The target was the N-terminal domain-containing delta/epsilon subunit protein of the ATP synthase F1 complex from an unclassified Candidatus Rokubacteria. Its binding site was a largely hydrophobic surface of β-strands, bordered by loops and charged side chains.

Target sequence: MTGIFKVSIFDQGRKLYDAVASQVTLPGVEGELAVLDFHGPMISLLKAGRISVDGKYLPIRQGVALVDRNELLVLVER

Starting sequence of the 85-residue minibinder: SEEEIVKRMFEILDRVEKKAKAIPDEEENKEDKKKTLLIVKLARRLIRQAQEDPYGGFSSGILRKLMEPDTDLEDLLKEIEEEEQ

Backbone model:
Amino acid sequence: MTGIFKVSIFDQGRKLYDAVASQVTLPGVEGELAVLDFHGPMISLLKAGRISVDGKYLPIRQGVALVDRNELLVLVER
Amino acid sequence: SEEEIVKRMFEILDRVEKKAKAIPDEEENKEDKKKTLLIVKLARRLIRQAQEDPYGGFSSGILRKLMEPDTDLEDLLKEIEEEEQ
């Protein structure tokens, strides 16, 4: 299912976000990552910036993202 | 560099693990705490797998299972640990 994702974001042991989304961007250390541009299963380091989920912004200081198929799981530090 | 990125990811995972373990085991916290600790274990495993085989995939369905509300987290933990063998 292209362009539809299940997204969960955890802040150091607590669930912060859990929803279906169609547009997600992440502040990757090597540049902004649009989840629509999958390169297959991946794990990415996130730097200071904002996660965007369907126009909602979440500021973070750093994190780790896991992507597989249409599922996105993020561990953040705020 | 790739090595530096991996080091930073492990450092984040270590901090997240330490803070999650400090959360009291209360009804409102237990599921999220347990999920966080499993995510750390899975992430560590996936980082190591990517270092050994950059073209390899994740174990099928583990992310989906982690994100499902009714998943038996103890069974998922066993599945993750058995694949480490």
């Amino acid at each position: 299912m292209t362009g539809i994702f299940k997204v969960s974001i955890f802040d150091q042991g607590r669930k912060l976000y859990d929803a279906v989304a169609s547009q997600v961007t992440l502040p990757g250390v090597e540049g902004e990552l649009a989840v629509l541009d999958f390169h297959g299963p991946m794990i990415s380091l996130l730097k200071a910036g904002r996660i965007s989920v369907d126009g909602k912004y979440l500021p973070i200081r750093q994190g780790v993202a896991l992507v597989d198929r249409n599922e996105l799981l993020v561990l953040v530090e705020r | 560099s790739e090595e530096e990125i991996v080091k930073r990811m492990f450092e984040i995972l270590d901090r997240v693990e330490k803070k999650a373990k400090a959360i009291p085991d209360e009804e409102e916290n237990k599921e999220d705490k347990k999920k966080t600790l499993l995510i750390v274990k899975l992430a560590r495993r996936l980082i190591r797998q990517a270092q050994e085989d950059p073209y390899g995939g994740f174990s099928s369905g583990i992310l989906r299972k982690l994100m499902e509300p009714d998943t038996d987290l103890e069974d998922l933990l066993k599945e993750i640990e058995e694949e480490e063998q």

All structures and outcomes here reflect a computational prediction of the interface, not a laboratory measurement.

In the starting design, the binder's first helix laid Ile5, Met9 and Ile12 across the patch around target Leu45 and Val64, while binder Arg15 formed a salt bridge with target Glu77. The second helix placed Ile39 against target Phe10, Leu73 and Leu75. The loops and short strand that followed reached from target Pro41 to Glu71.

In trial 1, the double swap Lys35Gln/Leu63Val scored about level with the starting design. On the second helix, Gln35 kept its contact with target Phe10 and hydrogen-bonded to target Lys15, where the lysine had faced a like charge. In the short strand, Val63 retained target Asp68 but exchanged target Leu66 and Val67 for Glu71 and Leu73. The pair brought no net benefit and was not kept.

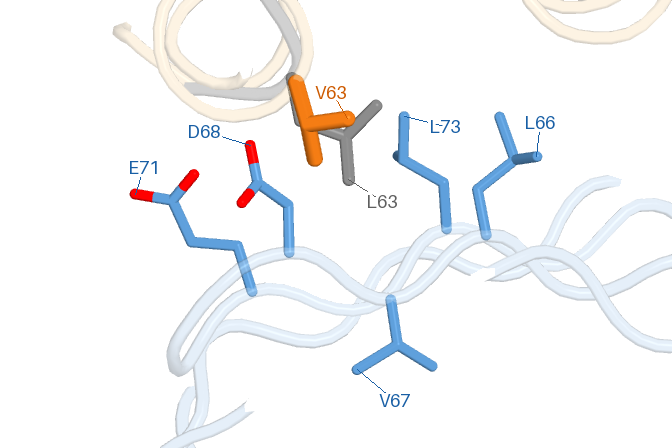
Leu63Val is shown with the old side chain in gray, the new one in orange and target Leu66, Val67, Asp68, Glu71 and Leu73 in blue. The close-ups each come from a single predicted structure, whose polar contacts are dashed; the discussion ignores those that don't recur across predictions.

Met67Asn, in trial 2, left predicted binding essentially unchanged. The loop methionine had rested against target Lys6, Val7, Ser8, Glu71 and Leu72, whereas asparagine only hydrogen-bonded to Glu71, and binder Arg64 lost its backbone bond to that residue. The methionine's broad contact apparently contributed little.

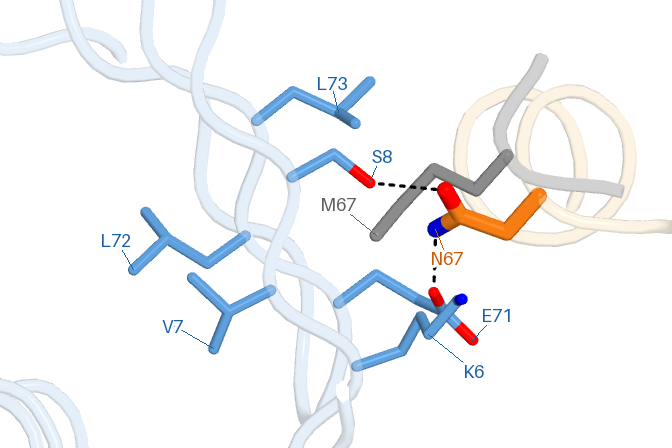
Met67Asn is shown beside target Lys6 to Ser8 and Glu71 to Leu73.

Trial 3 introduced Leu63Gln, which was predicted to bind more tightly and became the current lead. Leucine had lain against target Leu66, Val67 and Asp68, but glutamine only grazed target Met42. Binder Ile5 and Phe58 lost contact with target Val29 and Asp68, respectively, and binder Lys35 no longer sat near target Lys15. A polar residue may have favored another placement of this segment, although the contacts alone did not explain the gain.

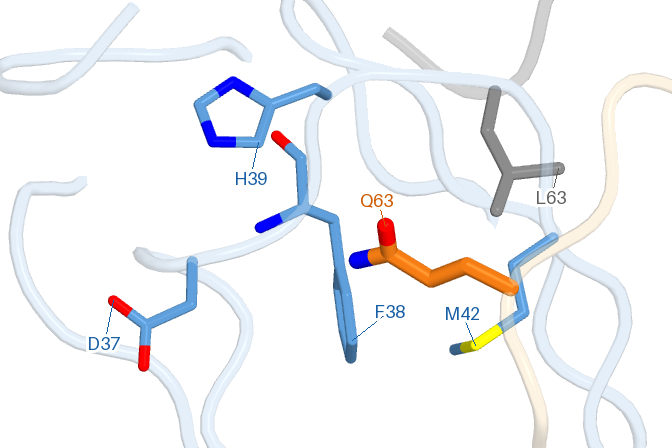
Leu63Gln is shown near target Asp37, Phe38, His39 and Met42, with the old binder laid onto the new pose.

Lys35Phe/Thr36Gly scored far below the current lead in trial 4. Binder Lys35 had hydrogen-bonded to target Ser8 and leaned on Phe10, while binder Thr36 met target Gly13. The variant could not be placed reliably on the target. Glycine may have destabilized the second helix, and phenylalanine could not supply the hydrogen bond, but neither swap was tested alone.

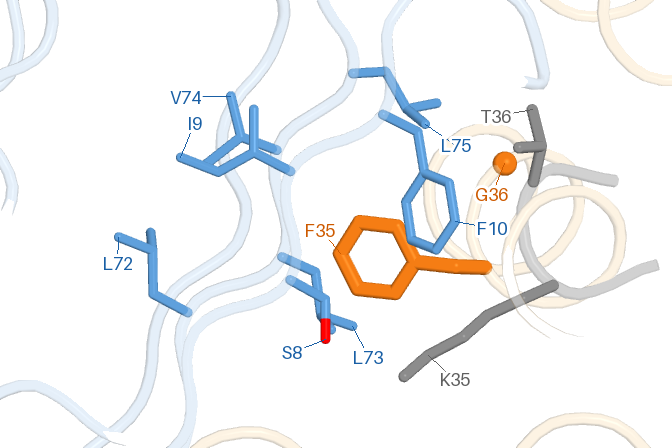
Lys35Phe/Thr36Gly is laid onto the earlier pose, near target Ser8, Phe10, Leu73 and Leu75.

In trial 5, Asp53Gly made no appreciable difference. Neither residue at this loop position held a persistent contact with the target, which probably explained why the side chain was dispensable.

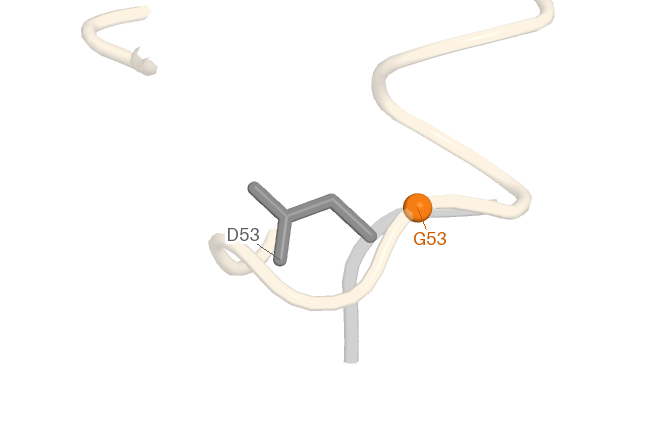
Asp53Gly is shown with no target residue close enough to draw.

The Ile23Val swap of trial 6 scored alongside the current lead. In the loop between the first two helices, isoleucine had rested on target Gly13 and Arg14, while the smaller valine only brushed target Gln12 and Arg14. New contacts elsewhere, including binder Val16 with target Leu75, may have compensated.

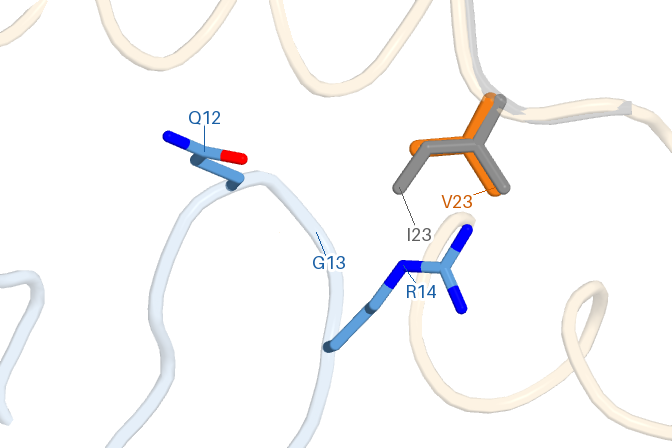
Ile23Val is shown with target Gln12, Gly13 and Arg14.

Trial 7 tested Leu13Tyr/Phe58Val, and predicted binding was far weaker. Leu13, on the first helix, had lightly contacted target Val64 and Leu75, and the loop residue Phe58 had covered target Ile43. No dependable binding arrangement emerged for the variant. Tyrosine may have been too bulky or polar for its position, or valine too short to replace the ring; the two effects could not be separated.

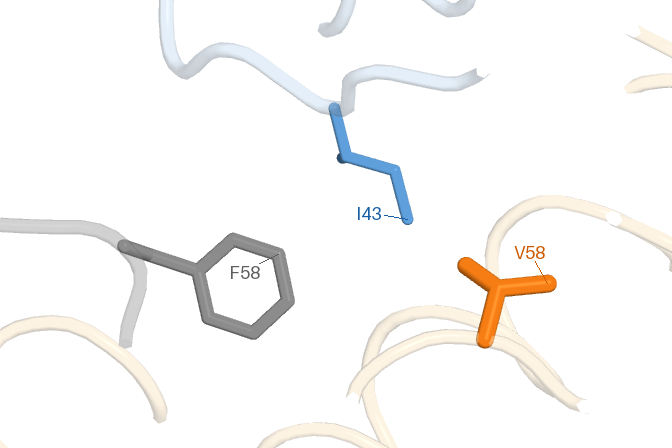
Phe58Val is shown with target Ile43, the variant laid onto the earlier pose.

With Ile39Leu, trial 8 roughly matched the current lead. Leucine occupied the same hydrophobic patch of target Phe10, Leu73 and Leu75, suggesting that this surface accepted either branching pattern in an aliphatic side chain of that size.

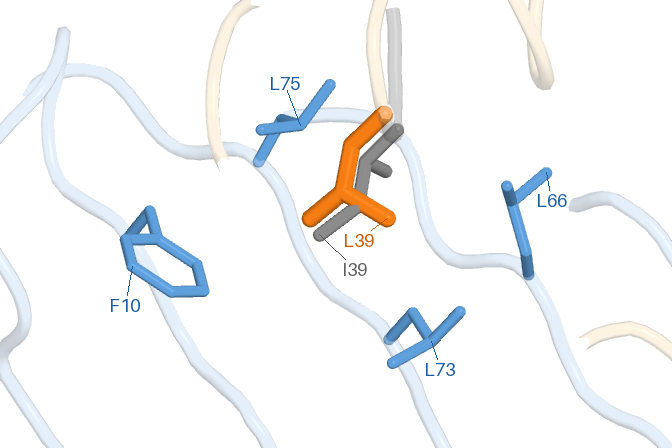
Ile39Leu is shown among target Phe10, Leu66, Leu73 and Leu75.

Ile23Leu was likewise neutral in trial 9. Leucine preserved the contacts with target Gly13 and Arg14. Together with the valine result, this suggested that the binder loop did not depend on one exact aliphatic shape.

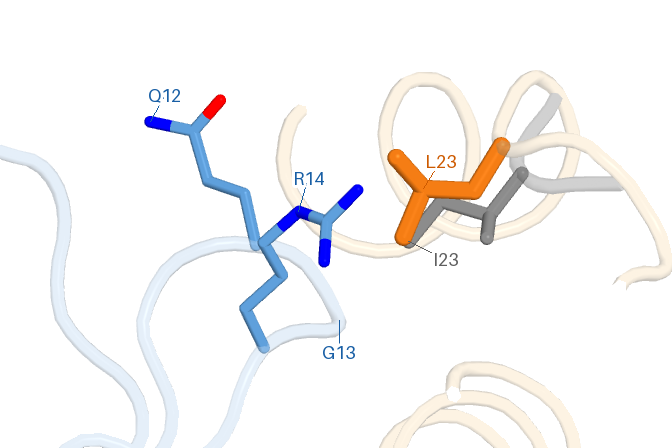
Ile23Leu is shown next to target Gln12, Gly13 and Arg14.

In trial 10, Ile39Lys was predicted to bind much more weakly. The binder shifted, and the lysine left target Phe10, Leu73 and Leu75 to lie against target Ile43 and form a salt bridge with Glu30. Binder Asp32 also lost its hold on target Phe10 and Lys15. Since leucine had been tolerated, the likely cause was the cost of burying a charge in the hydrophobic patch, which the new ion pair did not repay.

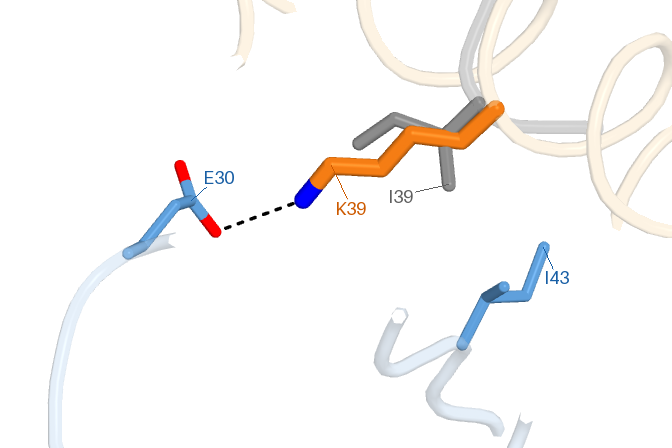
Ile39Lys is shown with target Glu30 and Ile43, the old binder laid onto the new pose.

Trial 11, Met67Pro, scored about the same as the current lead. In that design the methionine lay against target Pro41, whereas proline made no lasting contact. Neighboring binder Leu66 took up the contact with Pro41, possibly offsetting the loss.

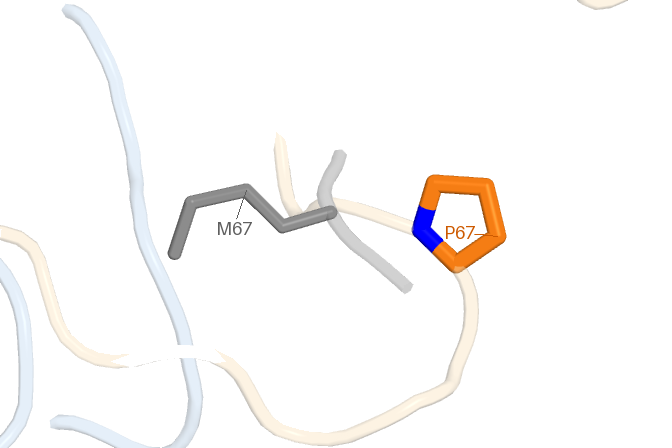
Met67Pro is shown with the old binder laid onto the new pose and no target residue near enough to draw.

Lys33Ala produced no clear change in trial 12. This second-helix lysine had only skimmed target Gly13, and alanine formed a backbone-to-backbone hydrogen bond there, an interaction that needs no long side chain. A salt bridge also appeared between binder Asp32 and target Lys15, without a net benefit.

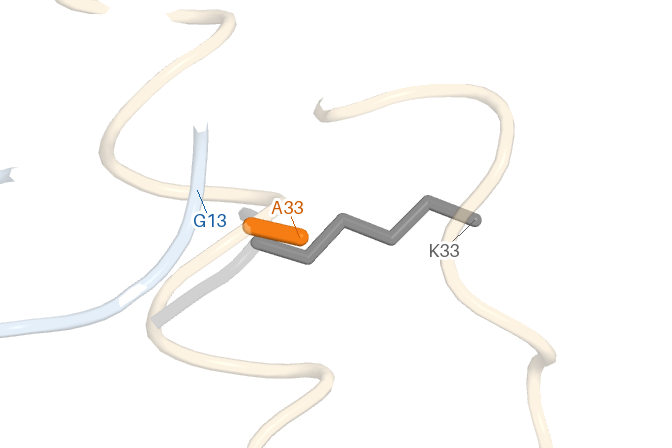
Lys33Ala is shown beside target Gly13.

The Ile47Lys/Gln63Asn pair in trial 13 scored below the current lead. On the second helix, Ile47 had sat against target Ile43, which lysine scarcely reached, and the shorter Asn63 lost the faint contact with target Met42. Binder Asp72 also came near the like charge of target Glu71. Poorer hydrophobic coverage was a plausible cause, but either swap could have been responsible.

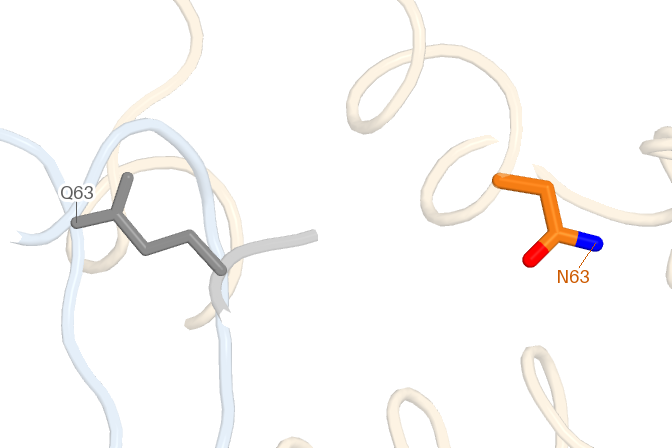
Gln63Asn is shown with the old binder laid onto the new pose and no target residue within drawing range.

Trial 14 combined Lys35Glu/Gln63Trp and fell far below the current lead. Glu35 kept the contact with target Phe10 and traded the hydrogen bond to target Ser8 for a salt bridge with Lys15. Trp63 left target Met42 for Leu66, Asp68, Glu71 and Leu73, hydrogen-bonding to Glu71. These seemingly favorable contacts did not account for the drop. Tryptophan may have drawn the strand back toward the patch used by Leu63 and Val63, but its effect was not isolated.

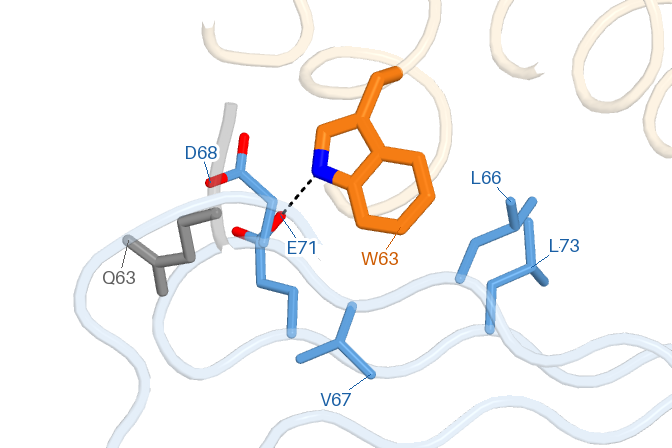
Gln63Trp is shown with target Leu66, Val67, Asp68, Glu71 and Leu73, the old binder laid onto the new pose.

In trial 15, Ile62Phe/Lys65Phe was predicted to bind more tightly and became the current lead. Binder Ile62 and Lys65 had made only glancing contact with target Met42 and Pro41, respectively. Phe62, in the strand, now lay against target Met42 and Ser44, while Phe65, in the adjoining loop, covered target Pro41 to Ile43 and made a backbone-to-backbone hydrogen bond with Pro41. The backbone of binder Gly61 also bonded to target Ser44 and Leu45. The rings plausibly helped seat the segment along the target strand, although neither swap could be credited alone.

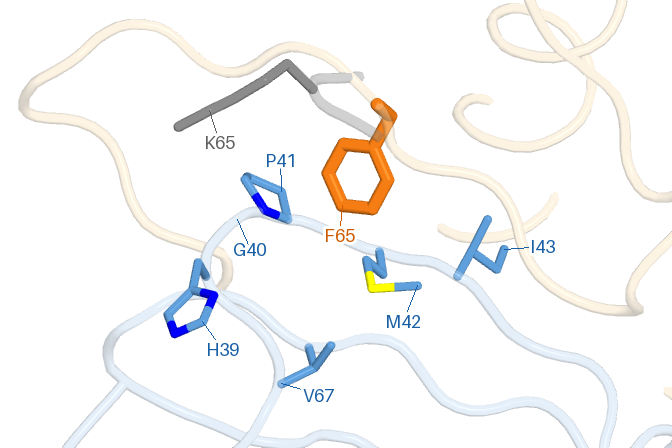
Lys65Phe is shown with target His39 to Ile43 and Val67.

Lys35Arg, in trial 16, scored on a par with the current lead and was not kept. Like the lysine, arginine touched target Phe10 and lay near the positive charge of target Lys6. It added a salt bridge to target Glu71, which may have been worth little in competition with water.

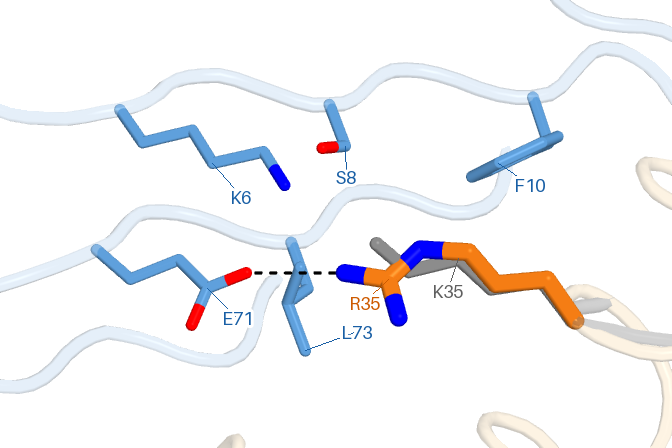
Lys35Arg is shown with target Lys6, Ser8, Phe10, Glu71 and Leu73.

The best design overall came from trial 15 and carried Ile62Phe/Leu63Gln/Lys65Phe. It scored far above the starting design, and its interface was predicted with confidence.

Final sequence: SEEEIVKRMFEILDRVEKKAKAIPDEEENKEDKKKTLLIVKLARRLIRQAQEDPYGGFSSGFQRFLMEPDTDLEDLLKEIEEEEQ

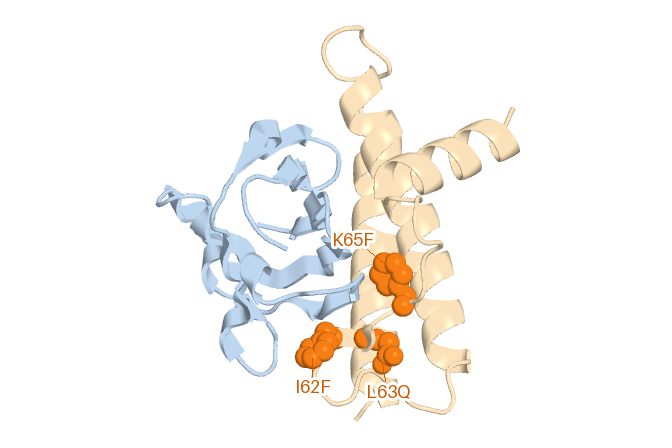
The whole final complex is shown with the target in pale blue, the binder in pale orange and the side chains that differ from the start as orange spheres.

Taken together, the predictions favored a binder that covered the target's hydrophobic strands with two helices and ran a short strand alongside target Pro41 to Leu45. Binder position 39 called for an aliphatic residue, isoleucine or leucine, against target Phe10, Leu73 and Leu75. Binder Met9 and Ile12 covered target Val64 and binder Arg15 paired with target Glu77, though these positions were never varied. Around the strand, the preferred combination was phenylalanine at 62 and 65 with glutamine at 63. In the final design, the Gln63 backbone bonded to target Ile43, while binder Leu73 covered the patch that Leu63 had first occupied.

Binder positions 23, 33, 53 and 67 tolerated the swaps tried, and added salt bridges did not by themselves signal improvement. The predictions argued most directly against lysine at 39. On the less certain evidence of paired swaps, they also disfavored glycine at 36 in the second helix, tyrosine at 13, tryptophan or asparagine at 63, phenylalanine or glutamate at 35, and loss of the hydrophobic cover that binder Ile47 and Phe58 gave target Ile43.